Fitting a minibinder to a helix and strand edge of a bacterial ABM domain-containing protein

This site poses two chemical problems side by side. An exposed strand edge offers backbone groups for hydrogen bonding, while the neighbouring helix and loop present small and nonpolar residues mixed with polar ones. A binder has to meet both surfaces at once. All structures and binding effects described here come from computation rather than measurement.

Target sequence: MAVFAVFTGKGFTKQMYEALRVEVKWETRLAPGGLFHVCGFDAAGDLHVADVWESEEQMNAFVGTRLVPAFQKLGIPMPEVSVFPAHNVNVYPGASRFALK

Starting binder, 85 residues: SLEEAIKRAKKLKKKLEKFFKERGVDATVNMYVEEEEAPIVASIKIGNKSNFFMVGKDESDEDFIKRMAKELRKRVPSVRKLLAN

The binder's third strand pairs with the target's edge, N48 with target V83 and S50 with target V81. Binder Y32, V41 and F52 lie against the target helix that runs through N60, G64 and V68, while binder K45 and K49 form salt bridges with target E56 and E80. Each step makes swaps in the parent, the best design so far, and is compared with it.

Step 1 swaps E to M at position 34, in the first strand, and N to E at position 48, in a loop. The result is a poorer predicted binder, and the parent stays. M34 gains packing on target T65 and P69, and binder K49 gains a hydrogen bond to target S82. However, E48 loses the side-chain hydrogen bond that asparagine makes to the target's V83 backbone. A carboxylate cannot donate as an amide does, which may contribute.

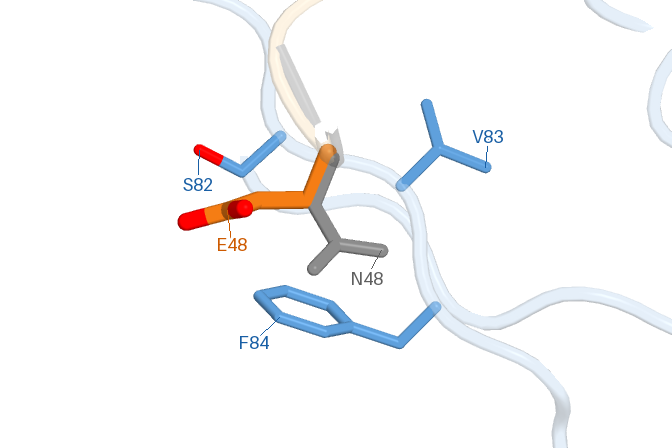
N to E at position 48 beside target S82, V83 and F84, with the old side chain gray, the new one orange and target residues blue. These views use one predicted model apiece and draw its polar contacts as dashes; the discussion ignores those that don't recur across predictions.

Step 2 combines S to I at position 50 with R to D at position 75, in the second helix. Predicted binding is about the same, so neither is kept. Isoleucine preserves the backbone bond to target V81 and shifts its packing to target E56 and V83. Position 75 gives up only a glancing contact with target M78.

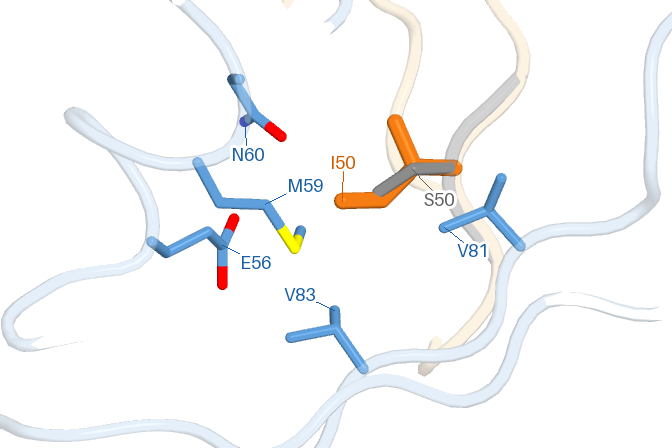
S to I at position 50, with target E56, N60, V81 and V83.

Step 3 swaps P to E at position 39, in the second strand, giving a better predicted binder that becomes the parent. Proline packs on target P69, whereas glutamate has no steady contact, and binder E34 now packs there instead. The contacts do not clearly explain the gain. Removing proline may let the strand settle more favorably.

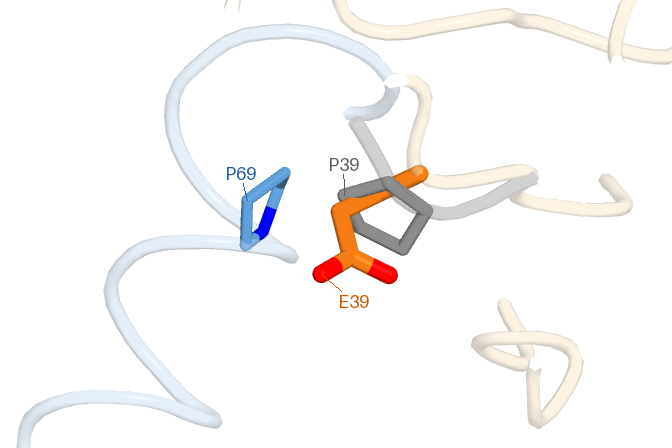
P to E at position 39, near target P69.

Step 4 tries E to M at position 34 with F to L at position 52. This is a far poorer predicted binder, with no reliable placement on the target, and is dropped. In the parent, F52 spans target N60, V63, G64, V68 and M78. Leucine may be too small for that patch, though the two swaps are not separated.

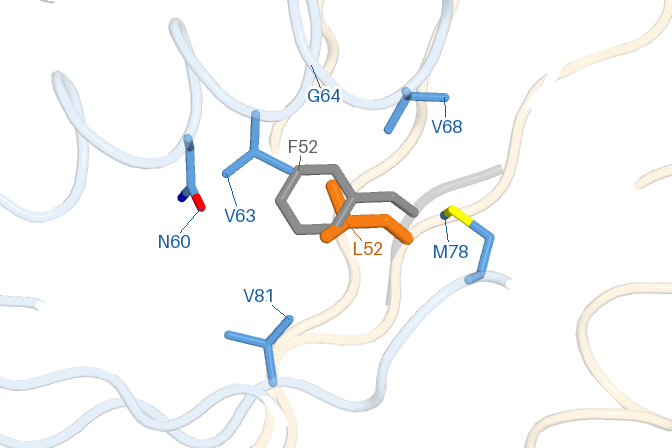
F to L at position 52, with target N60, V63, G64, V68 and M78.

Step 5 swaps Y to F at position 32, E to Q at position 34, V to E at position 41 and S to A at position 50. Predicted binding is far poorer, and the parent stands. F32 loses target G64 and Q34 loses target P69, while A50 keeps serine's contacts. E41, in the second strand, still lies on target G64 and V68, so burying a charge against nonpolar surface is one plausible cost.

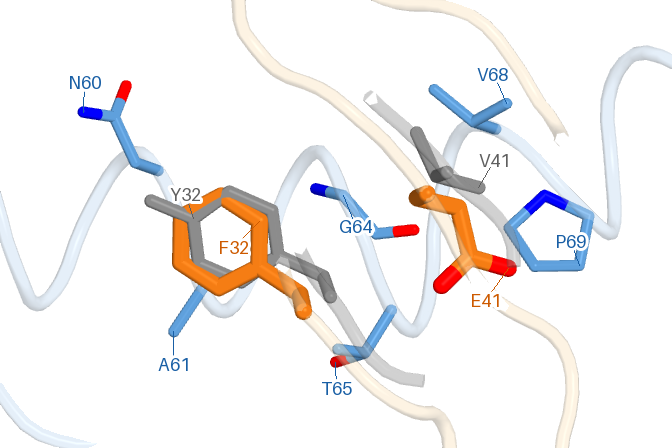
Y to F at position 32 and V to E at position 41, along the target helix from N60 to P69.

Step 6 pairs S to N at position 50 with R to M at position 75. The pair leaves predicted binding essentially unchanged and is not kept. Asparagine adds a hydrogen bond to target N60 while preserving the strand pairing, and M75 makes no lasting contact. An extra hydrogen bond need not bring a net gain.

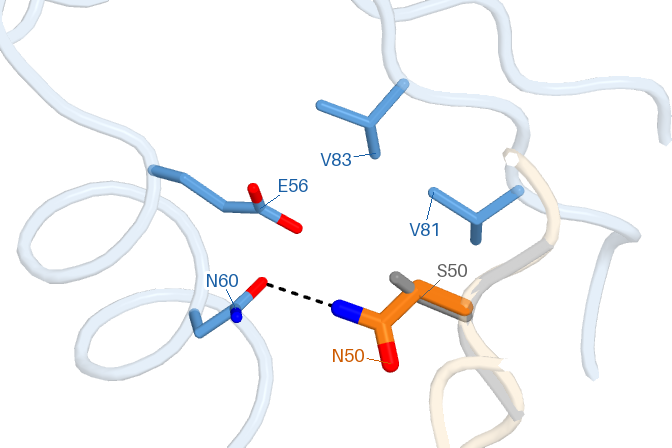
S to N at position 50, with target E56, N60, V81 and V83.

Step 7 swaps Y to T at position 32, E to D at position 34, F to Y at position 52 and M to G at position 54. It yields a far poorer predicted binder and is set aside. Y52 hydrogen-bonds to target N60 and reaches V81, but leaves G64. T32 only grazes the helix, D34 loses target P69, and G54 gives up methionine's packing on target V68, P69 and Q72. Binder N48 also loses its side-chain bond. So much lost cover probably hurts.

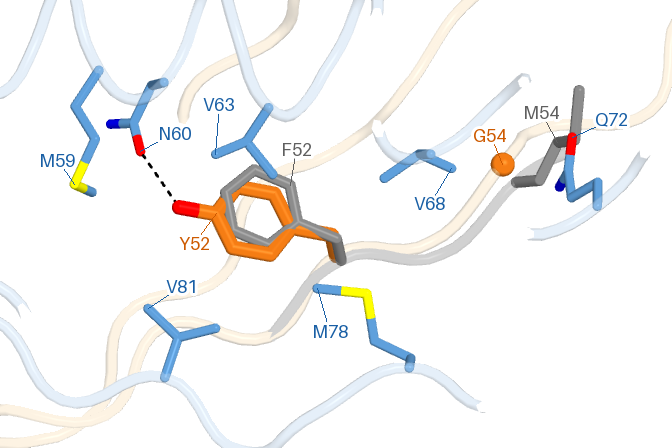
F to Y at position 52 and M to G at position 54, with target N60, V63, V68, Q72 and M78.

Step 8 swaps F to W at position 52 and N to Q at position 85, the binder's terminal residue. The design is a better predicted binder, and both swaps pass into the parent. Tryptophan touches the same target residues as phenylalanine, and binder V41 now also packs on target P69. Neither residue at 85 holds a contact, so fuller packing by the larger ring is the likelier explanation.

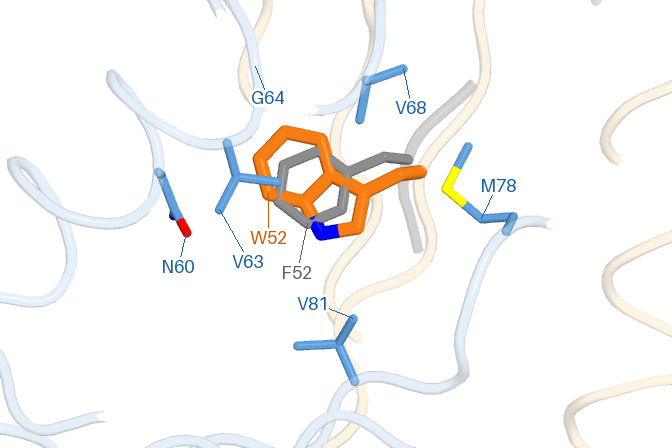
F to W at position 52, with target N60, V63, G64, V68, M78 and V81.

Step 9 brings Y to S at position 32 and N to M at position 48. The predicted binder is far poorer, so both are discarded. Tyrosine covers target N60, A61, G64 and T65, but serine reaches only G64. Methionine keeps the backbone pairing and the packing on target F84, yet cannot make asparagine's side-chain bond. Binder V41 also slips off target P69.

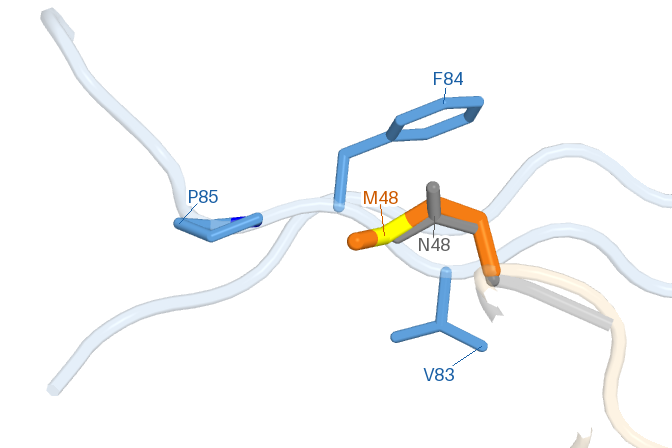
N to M at position 48, beside target V83, F84 and P85.

Step 10 swaps S to V at position 50 and W to Q at position 52. Far poorer predicted binding follows, and the parent is unchanged. Valine adds packing on target V83. Glutamine hydrogen-bonds to the target's G64 backbone but no longer packs on N60 or M78, and binder V41 loses target P69. One polar bond seems a poor substitute for a broad ring.

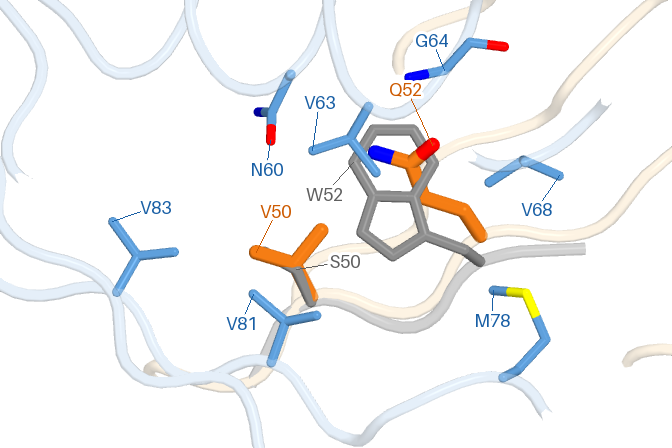
W to Q at position 52 and S to V at position 50, with target G64, V68, M78, V81 and V83.

Step 11 swaps K to E at position 10, S to N at position 50, M to Y at position 54 and A to S at position 84. Together they make a better predicted binder, and all are carried forward. N50 again bonds to target N60, and Y54 keeps target Q72 while releasing V68. Binder W52 extends to target V81, and binder R75 bonds to the target's M78 backbone. Positions 10, in the first helix, and 84, in the tail, stay clear of the target. No single swap can be credited, especially since N50 brings no net gain in step 6.

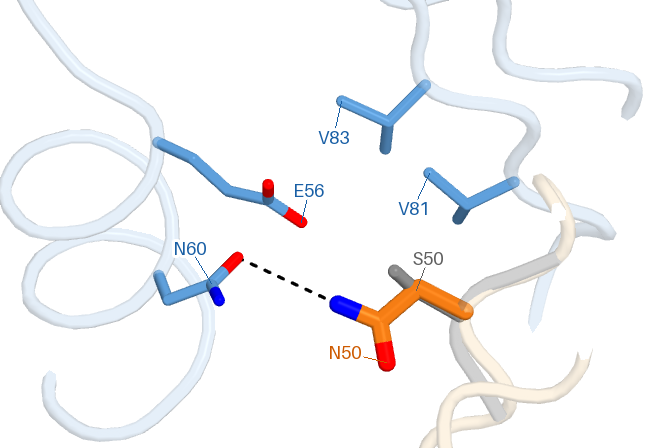
S to N at position 50, shown with target E56, N60, V81 and V83.

Step 12 swaps only N to R at position 50, which makes a poorer predicted binder and is not kept. Arginine retains the bonds to target N60 and V81 and adds a salt bridge to target E56, but binder W52 loses target G64. The long side chain may disturb the ring's seating, and E56 already has a partner in binder K45.

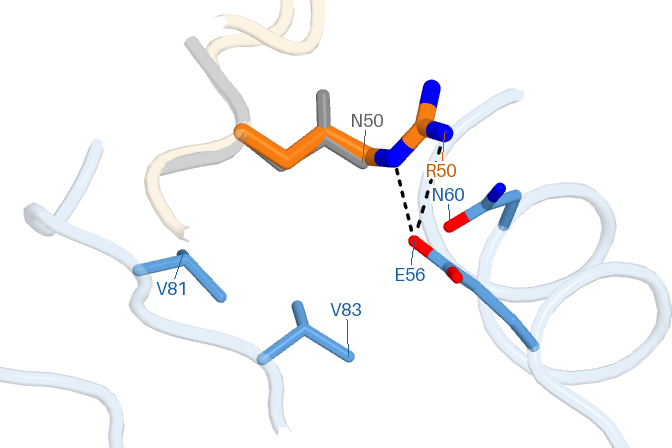
N to R at position 50, with target E56, N60, V81 and V83.

Step 13 swaps E to N at position 34. Predicted binding stays about level, and glutamate remains. Asparagine trades packing on target P69 for packing and a hydrogen bond at target T65. Meanwhile binder Y54 picks up P69 and binder Y32 lets go of T65, so the contacts appear simply redistributed.

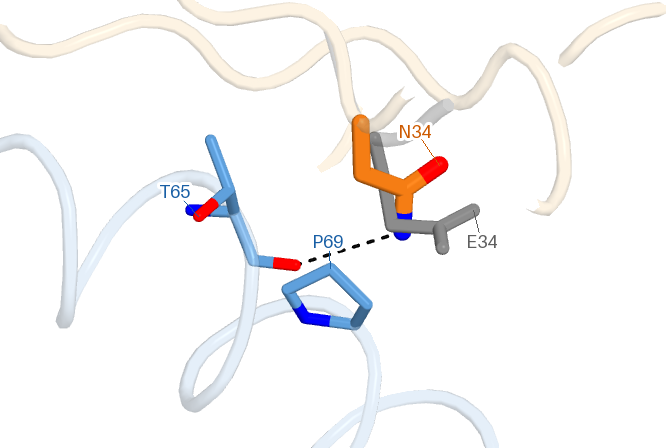
E to N at position 34, with target T65 and P69.

Step 14 swaps E to M at position 39, V to F at position 41, N to D at position 48 and F to V at position 53. The outcome is a far poorer predicted binder, and none is retained. M39 gains packing on target P69, but the bulky F41 loses target G64, and binder W52 loses target V81. D48, though close to asparagine in size, lacks its side-chain bond to target V83. Position 53, in the third strand, has little contact to lose. Crowding and the missing donor may both matter.

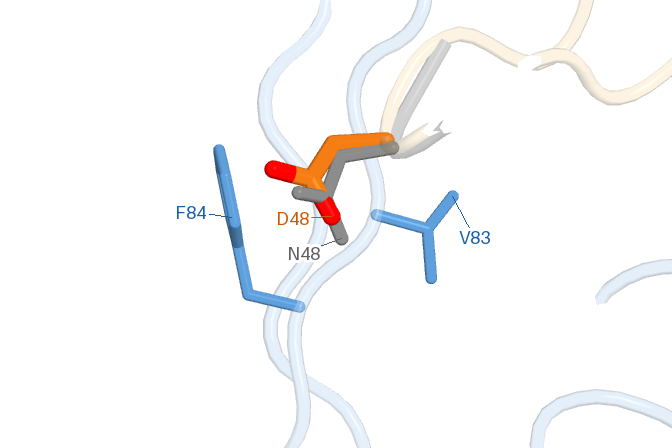
N to D at position 48, beside target V83 and F84.

Step 15 swaps Y to M at position 32, V to K at position 33, E to Q at position 39 and K to R at position 45. Predicted binding is again far poorer, and the parent holds. R45 keeps the salt bridge to target E56 and adds a bond to the target's V83 backbone, while K33 and Q39 contribute little contact. M32 uncovers target A61 and T65, and binder V41, W52 and R75 each lose a contact, suggesting a looser fit overall.

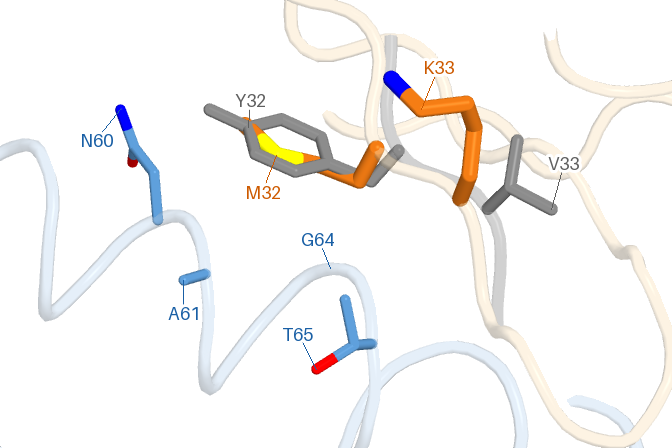
Y to M at position 32 and V to K at position 33, with target N60, A61, G64 and T65.

Step 16 swaps R to K at position 75, for a comparable predicted binder that does not replace the parent. Arginine bonds to the backbone of target M78 and P79 and packs on E80, whereas lysine merely brushes M78. Those exposed bonds apparently add little, perhaps because water competes for them.

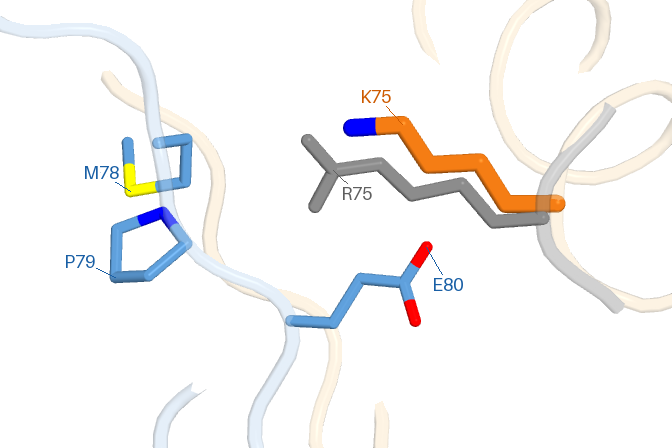
R to K at position 75, with target M78, P79 and E80.

Step 17 swaps Y to F at position 32. Predicted binding hardly changes, and tyrosine stays. Phenylalanine covers the same target residues, N60, A61, G64 and T65, so the hydroxyl seems dispensable. This also suggests that the loss in step 5 arises from the other swaps or their combination.

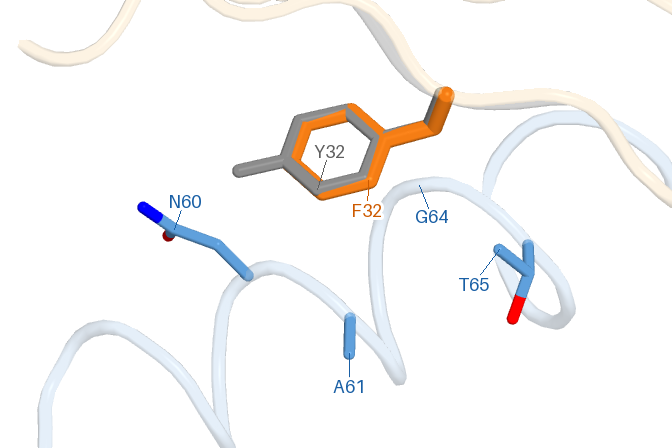
Y to F at position 32, with target N60, A61, G64 and T65.

Step 18 swaps Y to V at position 32, E to H at position 34, N to G at position 48 and N to S at position 50. This far poorer predicted binder is not kept. No dependable complex is modelled, so its contacts cannot be read. The swaps remove the ring over the target helix and both amides along the strand edge, plausibly weakening both regions at once.

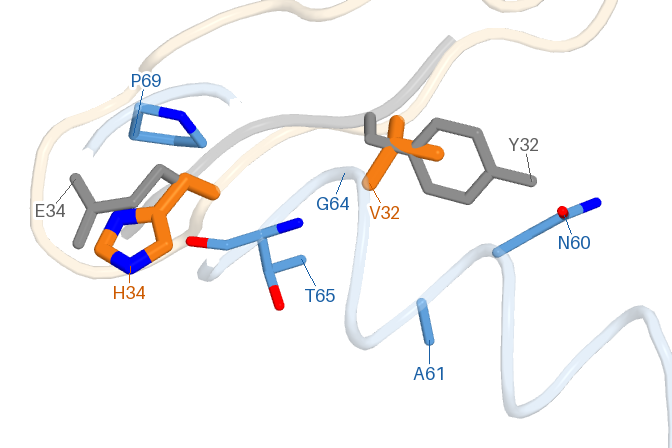
Y to V at position 32 and E to H at position 34, with target N60, A61, G64, T65 and P69.

The best design overall comes from step 11 and carries the swaps of steps 3, 8 and 11. It is a far better predicted binder than the start, with a confidently modelled interface.

Final binder: SLEEAIKRAEKLKKKLEKFFKERGVDATVNMYVEEEEAEIVASIKIGNKNNWFYVGKDESDEDFIKRMAKELRKRVPSVRKLLSQ

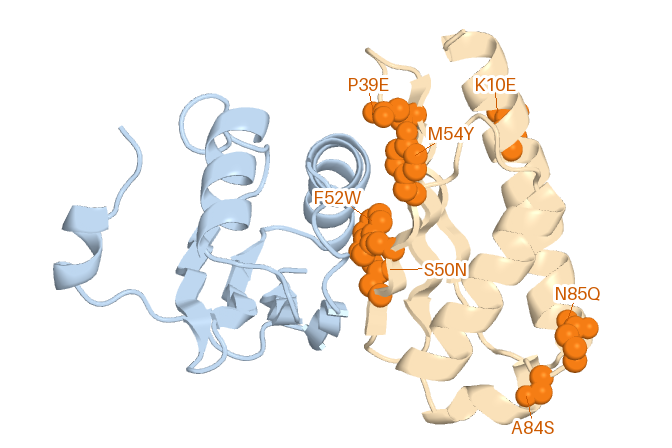
The whole final complex, with the target pale blue, the binder pale orange and side chains that differ from the start as orange spheres.

For this target, the predictions favor two aromatic side chains against the helix, next to a paired strand. Binder position 52 does best with tryptophan, spread from target N60 and V68 to M78 and V81, and position 32 takes tyrosine or phenylalanine over target G64. Between them, valine at 41 offers a compact nonpolar fit. Asparagine at 48 bonds to target V83 through both backbone and side chain. Every design that replaces V41 or N48, or removes either ring, is a poorer predicted binder, although each also carries other swaps.

At the margins, the favored design has glutamate rather than proline at 39, asparagine at 50 and tyrosine at 54 against target Q72. It keeps K45 and K49 opposite target E56 and E80, though their value is never isolated. Positions 34 and 75 tolerate some polar alternatives. The predictions argue against arginine at 50, and more tentatively against charge or bulk at 41 and against trading aromatic packing for an extra polar bond.